User: The target is the molybdopterin synthase sulfur carrier subunit from Pseudomonadota.

Target sequence: MQINLLYFARLREAFQTGQETLTLPDSIQNVADLVAHLSARGGIWANELAANQVFRVAVDQDLADFSTPLHEGAEVAIFPPVTGG

Starting antibody Fv, numbered sequentially along its heavy (H:) and light (L:) chains: VH: QVQLVQSGAEVKKPGSSVKVSCKASGYTFTDYNMHWVRQAPGQGLEWIGVIIPAFNVKAYNQKFKGRATITADKSTSTAYMELSSLRSEDTAVYYCARTDSDDYGGWYLFSVWGQGTLVTVSS VL: QIQLTQSPSSLSASVGDRVTITCSASSSVEYLYWYQQKPGKAPKAWIYKNDILVSGVPSRFSGSGSGTDYTLTISSLQPEDFATYYCQQGDLGEYTFGGGTKVEIK

Structure prediction before any mutation:
Amino acid sequence: MQINLLYFARLREAFQTGQETLTLPDSIQNVADLVAHLSARGGIWANELAANQVFRVAVDQDLADFSTPLHEGAEVAIFPPVTGG
Amino acid sequence: QVQLVQSGAEVKKPGSSVKVSCKASGYTFTDYNMHWVRQAPGQGLEWIGVIIPAFNVKAYNQKFKGRATITADKSTSTAYMELSSLRSEDTAVYYCARTDSDDYGGWYLFSVWGQGTLVTVSS
Amino acid sequence: QIQLTQSPSSLSASVGDRVTITCSASSSVEYLYWYQQKPGKAPKAWIYKNDILVSGVPSRFSGSGSGTDYTLTISSLQPEDFATYYCQQGDLGEYTFGGGTKVEIK
């Protein structure tokens, strides 16, 4: 399965990229699986996607939760909460 | 002097669409989320959906998914809600409302409301 | 989706009465919010995070509860308190309101 990842704000800066195209193993089926896969890269990825970090995910511009399934060609955005004023 | 100013009342026929605007002022538009809530005459409040303008991310009440479209124009600090395939039960006052950012990541309190836009659907 | 059930749907009370409104959630919520609405006007934020009064709300109002069961109490009802009260919860882009409780003059 191939997906298009977008990273915004703090995550864009930390990962030193705003986007990537990723081919996922068949074992990765939902957002939770994707986050674990990215976190398994270690280093900054594990730090920023750790359980004590607050971030949100959208699939095709719709707010998602960790159980949201992924599909071929999905756009997956990962971003921090908007901080308000 | 945070303000949300909505477009004027509309009268629509069944099967048509309506697009309501909400112009924000007095704050940084992309720092907050914008919601749409409606209230049919004599009825309670019903959440329609939200937009996160900073990232162009949306969420909808399942009841309205497929009929409601929420958008924002960052250059004019204006949110929009379009409802299609109108029926008489869509007659309501439509509010835009901003949630406050509370503790890190919280988006729960509707602290600022627009004046409301009456949409009447009648044949 | 979490459903919020308010009780009663309406009540009649006299000035000076103690009034209690309940809001029951279909599953546990961390924080509950309350709004006051007068006819022809947009709702106003009233109580946030279960029990914290919004600035300007009179001290005769209080909120309490946790988990699934929440209350709004008015210790001594005043003429300006006749309104409809709504509870609300939300998380991760899913928001629900209770059906409302209309407080009327007896």
């Amino acid at each position: 399965m191939q997906i298009n990842l977008l990273y915004f704000a703090r995550l864009r800066e930390a990962f030193q990229t705003g986007q990537e195209t990723l081919t996922l193993p068949d074992s990765i089926q939902n957002v939770a699986d994707l986050v674990a896969h990215l976190s398994a890269r270690g280093g900054i990825w594990a730090n920023e996607l750790a359980a004590n970090q607050v971030f949100r995910v959208a699939v095709d511009q719709d707010l998602a939760d960790f159980s949201t399934p992924l599909h071929e060609g999905a756009e997956v955005a990962i971003f921090p909460p908007v901080t308000g004023g | 002097q945070v303000q949300l100013v909505q477009s004027g009342a509309e009268v629509k026929k069944p099967g048509s669409s309506v697009k309501v605007s909400c112009k924000a002022s007095g704050y940084t538009f992309t720092d907050y989320n914008m919601h749409w809530v409606r209230q049919a005459p004599g009825q309670g409040l019903e959440w329609i959906g939200v937009i996160i303008p900073a990232f162009n991310v949306k969420a909808y009440n399942q009841k309205f998914k497929g009929r409601a479209t929420i958008t924002a124009d960052k250059s004019t600090s204006t949110a929009y809600m379009e409802l299609s395939s109108l029926r008489s039960e869509d007659t309501a006052v439509y509010y835009c409302a901003r949630t406050d950012s509370d503790d890190y990541g919280g988006w729960y309190l509707f602290s600022v409301w627009g004046q409301g836009t009456l949409v009447t659907v009648s044949s | 989706q979490i459903q919020l059930t308010q009780s009663p749907s309406s009540l009649s009370a006299s000035v000076g009465d103690r009034v209690t409104i309940t809001c029951s959630a279909s599953s546990s919520v961390e924080y509950l919010y309350w709004y006051q609405q007068k006819p022809g006007k947009a709702p106003k934020a009233w109580i946030y995070k279960n029990d914290i009064l919004v600035s300007g709300v009179p001290s005769r109002f209080s909120g309490s509860g946790s988990g699934t069961d929440y209350t709004l109490t008015i210790s001594s009802l005043q003429p300006e308190d006749f309104a409809t009260y709504y509870c609300q919860q939300g998380d991760l882009g899913e928001y629900t309101f209770g059906g409302g409780t209309k407080v009327e003059i007896k």

All structures and outcomes here are computed predictions of the interface, not measurements.

If the starting design acquires H:Ala59Ile, which way does binding move?

Reply: Sharply downward, the prediction says. H:Ala59, in CDR-H2, rests against target Leu63, and with isoleucine the antibody cannot be placed reliably. There may be too little room for a branched side chain. The starting design remains the current lead.

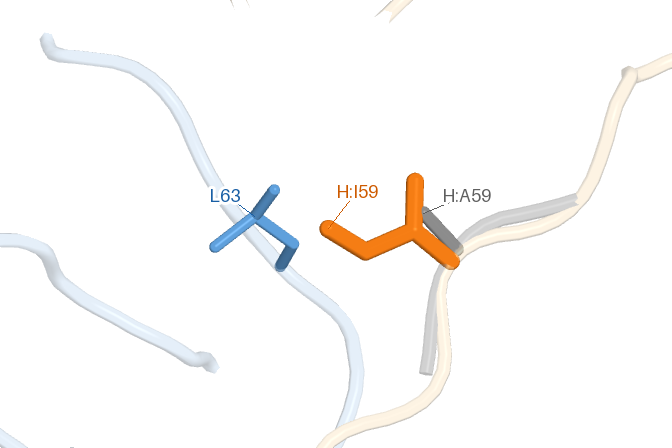
H:Ala59Ile overlaid on the earlier pose beside target Leu63, with the old side chain gray, the new one orange and the target residue blue. The close-ups each come from a single predicted structure, whose polar contacts are dashed; a bond that most other predictions lack is treated as absent in the text.

User: Is binding stronger or weaker with H:Phe55Tyr?

Reply: Much stronger, as modelled, and this becomes the current lead. The CDR-H2 ring still nestles against target Phe8, Phe79 and Val82, while the added hydroxyl can hydrogen-bond to the backbone of target Pro80. Tyrosine seems to supply a polar anchor without sacrificing the hydrophobic fit.

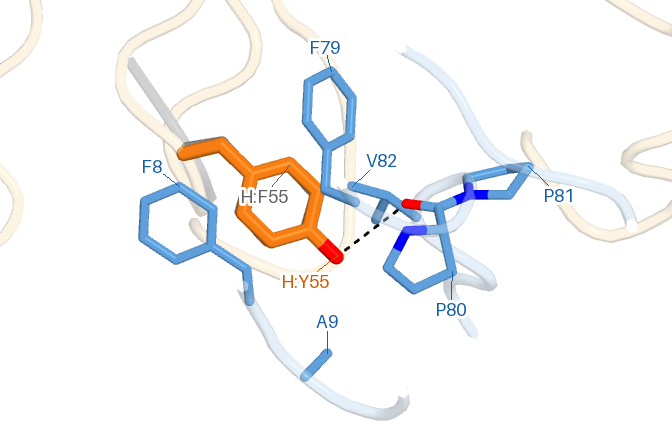
H:Phe55Tyr among target Phe8, Phe79, Pro80 and Val82.

User: Could H:Tyr55Asn, H:Val57Gly and H:Asp102His together boost binding?

Reply: No, predicted binding falls steeply, so the swaps are dropped. In the current lead, H:Tyr55 covers its hydrophobic patch, H:Val57 touches target Ala58, Leu63 and Phe79, and H:Asp102 in CDR-H3 grazes target Thr83. The variant has no dependable pose. Lost nonpolar surface in CDR-H2 is a plausible cause, though no swap is isolated.

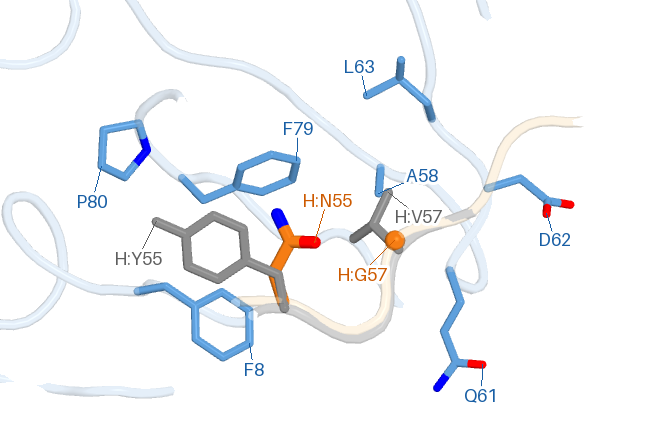
H:Tyr55Asn and H:Val57Gly overlaid on the earlier pose, with target Phe8, Ala58, Leu63 and Phe79.

User: Does H:Asp103Glu make a stronger binder than the current lead, or a weaker one?

Reply: A weaker one, by prediction, so aspartate stays. H:Asp103, in CDR-H3, has no consistent partner, and the longer glutamate only brushes target Pro81 and Thr83. These contacts do not explain the loss.

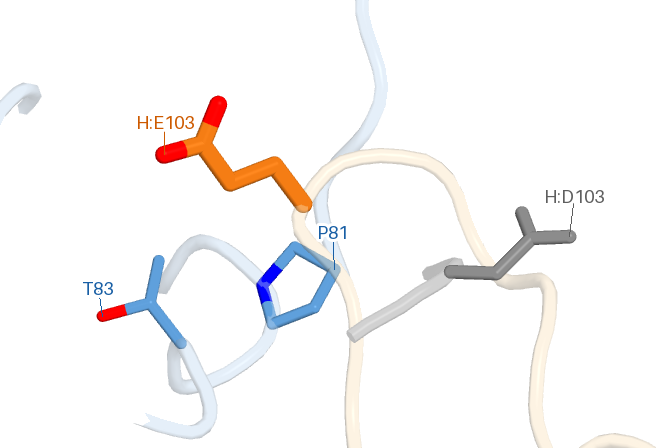
H:Asp103Glu near target Pro81 and Thr83, with the old binder overlaid on the new pose.

User: Do H:Asp31Met, H:Asn56Thr and H:Ala59Val give better affinity?

Reply: No, far poorer computed affinity, and none is kept. Beforehand, H:Asp31 in CDR-H1 skims target Val82, Thr83 and Gly84, H:Asn56 in CDR-H2 just reaches target Gln61, and H:Ala59 sits against target Leu63. Afterward, no convincing arrangement emerges. A branched residue at H:59 echoes the first step, but either companion swap could also be responsible.

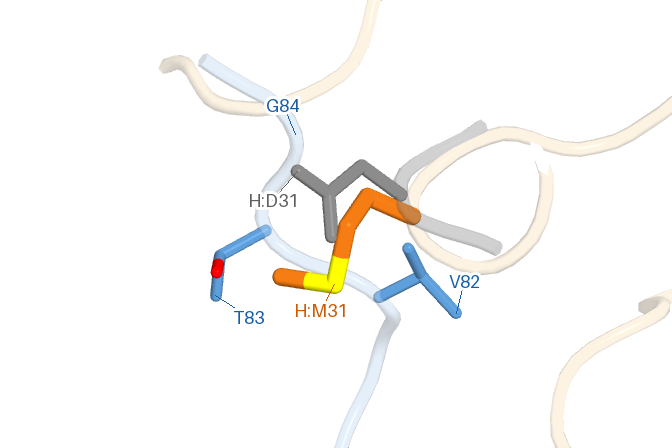
H:Asp31Met overlaid on the earlier pose, beside target Val82, Thr83 and Gly84.

User: Is H:Ser101Asn an upgrade?

Reply: More of a sidegrade in predicted binding, so serine stays. This CDR-H3 residue trades a hydrogen bond to the backbone of target Gly84 for one to that of Val82. The exposed backbone of the target's tail apparently suits either small polar residue.

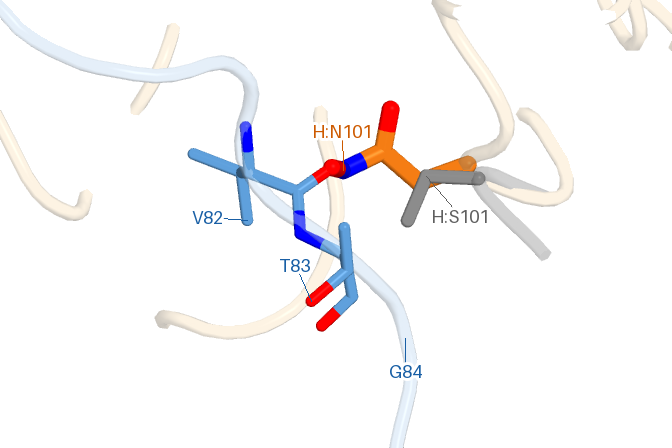
H:Ser101Asn with target Val82, Thr83 and Gly84.

User: Suppose the current lead acquires H:Tyr108Glu. Where does binding go?

Reply: Upward, according to the prediction, making this the current lead. H:Tyr108, in CDR-H3, lightly touches target Arg56, whereas glutamate has no lasting contact. A negative charge in the arginine's neighbourhood might help, but no direct interaction accounts for the gain.

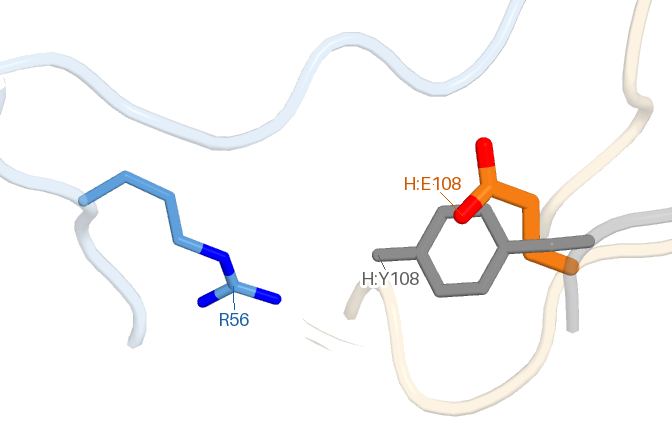
H:Tyr108Glu with target Arg56.

User: Stronger or weaker with H:Tyr55Val?

Reply: Weaker, as computed, so tyrosine is retained. Valine keeps contact with target Phe8 and Phe79 but loses Val82. It is suitably hydrophobic, yet probably too short to span the patch as a ring does.

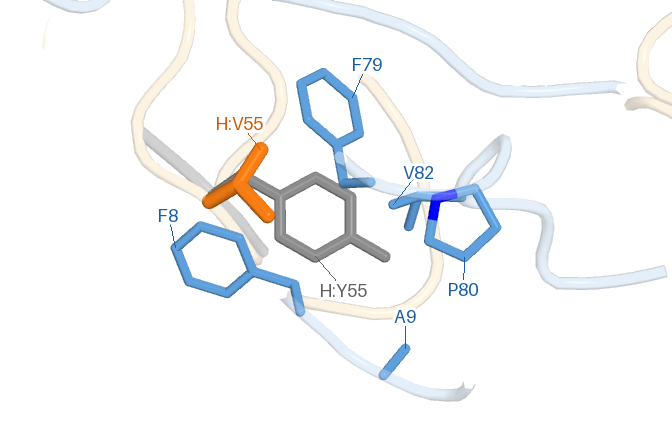
H:Tyr55Val among target Phe8, Phe79, Pro80 and Val82.

User: Could H:Asp103Glu boost binding now that H:Glu108 is present?

Reply: No, binding is expected to stay level, and the current lead stands. Aspartate here grazes target Thr83, and glutamate settles against it more fully without evident benefit. The same swap is unfavorable alongside H:Tyr108 in the earlier step, so its effect seems to depend on the rest of the loop.

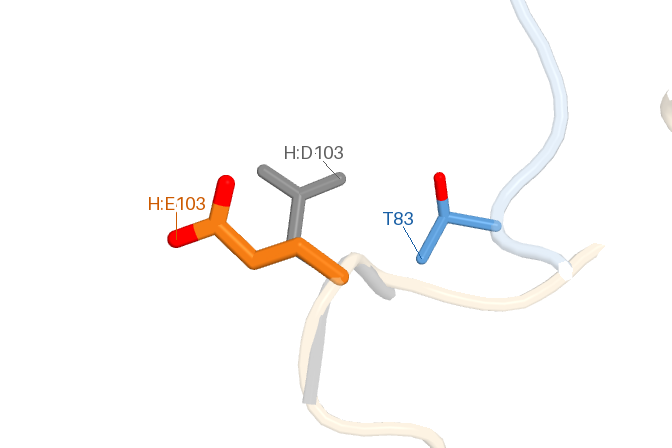
H:Asp103Glu beside target Thr83.

User: Which describes the H:Tyr55Asp variant, a stronger binder or a weaker one?

Reply: A far weaker one in the prediction, and it is set aside. Tyrosine lies against target Phe8, Phe79 and Val82, while the aspartate variant finds no trustworthy pose. A short, charged side chain presumably covers little of this oily surface and is costly to bury there.

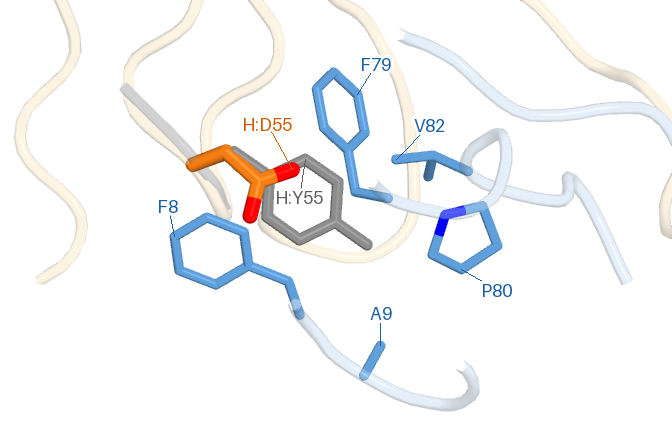
H:Tyr55Asp with target Phe8, Phe79, Pro80 and Val82.

User: Does combining H:Tyr32Ser, H:Asp102Tyr and L:Leu92Glu improve affinity?

Reply: No, modelled affinity is poorer, so the current lead holds. In CDR-H1, H:Tyr32 leans on target Gly84, whereas serine merely brushes Val82. In CDR-L3, L:Leu92 lies against target Arg56, whereas glutamate only skims Arg56 and Leu63.

Meanwhile, H:102 goes from grazing target Thr83 to resting on Gly84, and H:Lys58 gains a hydrogen bond to target Gln61. The lost packing may outweigh these additions, but the swaps cannot be judged separately.

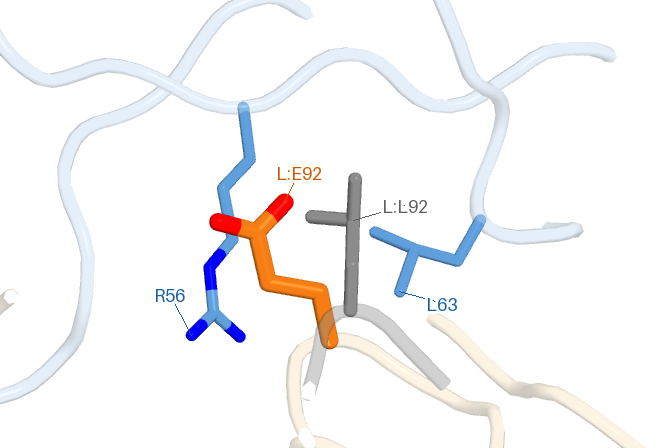
L:Leu92Glu with target Arg56 and Leu63.

User: Is H:Ser101Asn an upgrade with H:Glu108 in place?

Reply: No, it is again a predicted sidegrade and is not adopted. Serine now only just meets target Thr83, and asparagine makes glancing contact with Val82, Thr83 and Gly84. Neither appears to grip the tail firmly.

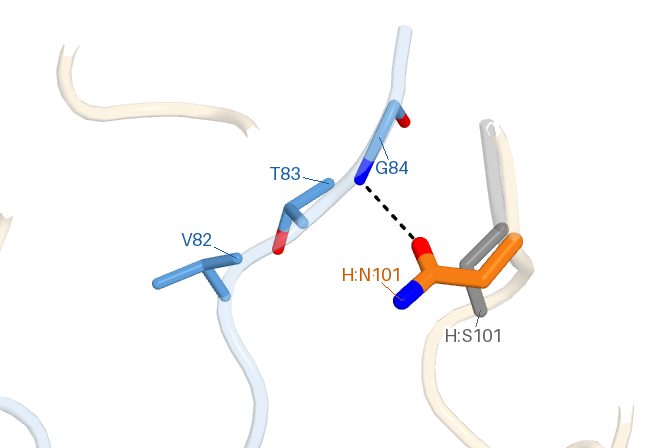
H:Ser101Asn beside target Val82, Thr83 and Gly84.

User: Which direction would binding take with H:Ile52Leu?

Reply: Downward, as modelled, so isoleucine stays. This CDR-H2 residue goes from lightly touching target Phe79 and Val82 to sitting against Phe79. Elsewhere, H:Tyr32 gains a hydrogen bond to the backbone of target Gly85, while H:Asp31 loses its main-chain hydrogen bond with target Gly84. Moving the side chain's branch point may shift how the tail meets CDR-H1, at a net cost.

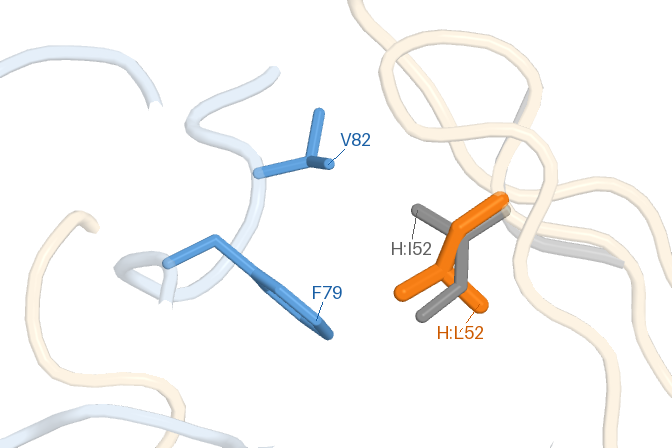
H:Ile52Leu with target Phe79 and Val82.

User: Pick the word for binding with L:Leu92Tyr: stronger or weaker?

Reply: Neither; it is predicted to be about equal, and leucine remains. Tyrosine preserves the contact with target Arg56, adds packing against Leu63 and hydrogen-bonds to the backbone of Ala64. The larger residue evidently fits, but the contacts do not show why it brings no gain.

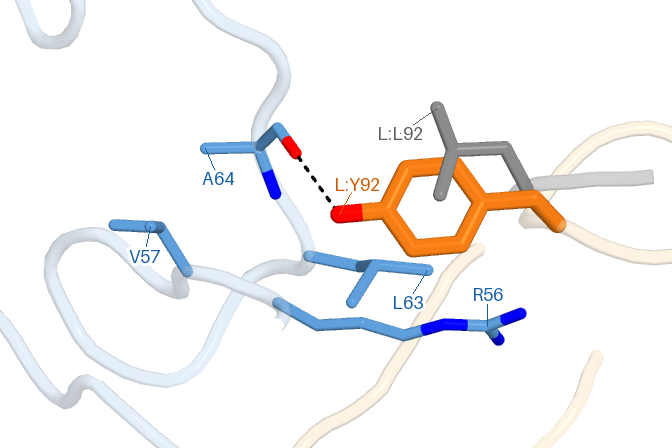
L:Leu92Tyr with target Arg56, Val57, Leu63 and Ala64.

User: Could H:Asp103Glu, H:Gly105Glu and H:Glu108Tyr together boost binding?

Reply: Yes, computed binding improves, and this becomes the current lead. Where aspartate grazes target Thr83, H:Glu103 forms a salt bridge with target Arg56 and rests on Pro81. H:108 goes from having no regular partner to hydrogen-bonding with that arginine. H:Gly105 skims target Arg56, Pro81 and Thr83, but its replacement makes no persistent contact. Elsewhere, H:Tyr32 gains packing against target Gly85, H:Tyr104 meets target Val54, and H:Ser101 forms a main-chain hydrogen bond with target Gly84.

This variant differs from the first H:Asp103Glu variant, which fares worse, only by H:Gly105Glu. That swap therefore appears to help in this setting, perhaps by reshaping CDR-H3 so that its neighbours reach the target.

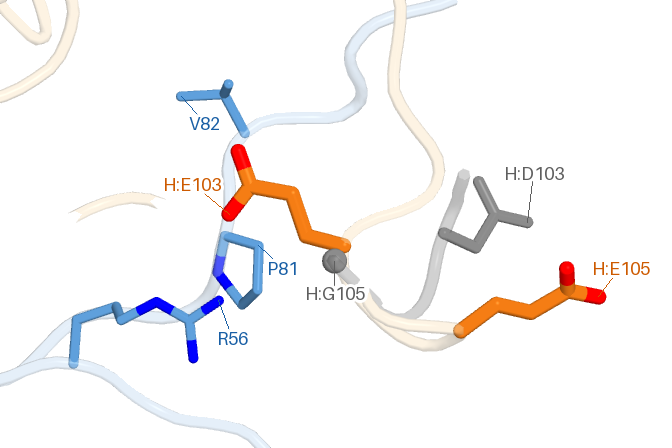
H:Asp103Glu and H:Gly105Glu near target Arg56, Pro81 and Val82, with the old binder overlaid on the new pose.

User: Which design ranks best overall, and what does this target want from a binder?

Reply: The best carries H:Phe55Tyr, H:Asp103Glu and H:Gly105Glu. It is predicted to bind far better than the start, with a confidently modelled interface.

Its sequence: VH: QVQLVQSGAEVKKPGSSVKVSCKASGYTFTDYNMHWVRQAPGQGLEWIGVIIPAYNVKAYNQKFKGRATITADKSTSTAYMELSSLRSEDTAVYYCARTDSDEYEGWYLFSVWGQGTLVTVSS VL: QIQLTQSPSSLSASVGDRVTITCSASSSVEYLYWYQQKPGKAPKAWIYKNDILVSGVPSRFSGSGSGTDYTLTISSLQPEDFATYYCQQGDLGEYTFGGGTKVEIK

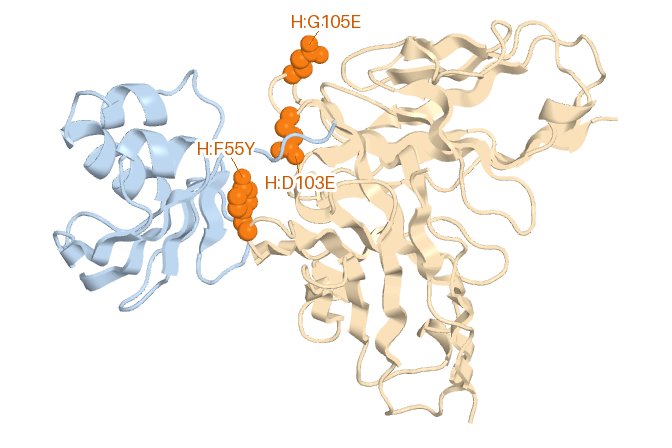
The final complex, with the target pale blue, the binder pale orange and side chains that differ from the start as orange spheres.

The predictions favor a hydrophobic CDR-H2 core. Tyrosine is the preferred residue tried at H:55, spanning target Phe8, Phe79 and Val82 and bonding to the Pro80 backbone. Around it, H:Ile52, H:Val57 and a small H:Ala59 cover target Ala58, Leu63 and Phe79, while the H:Lys58 backbone pairs with target Gln61 and Leu63.

They also favor holding the target's tail at Gly84 and Gly85 through H:Asp31, H:Tyr32 and H:Ser101, and surrounding target Arg56 with acidic H:Glu103, hydrogen-bonding H:Tyr108 and leucine or tyrosine at L:92. CDR-H3 is best judged as a unit, since the salt bridge appears only with H:Glu105 present.

They disfavor short or charged residues at H:55, leucine at H:52 and probably branched bulk at H:59. Extra contacts alone, as with L:Tyr92, do not ensure better predicted binding.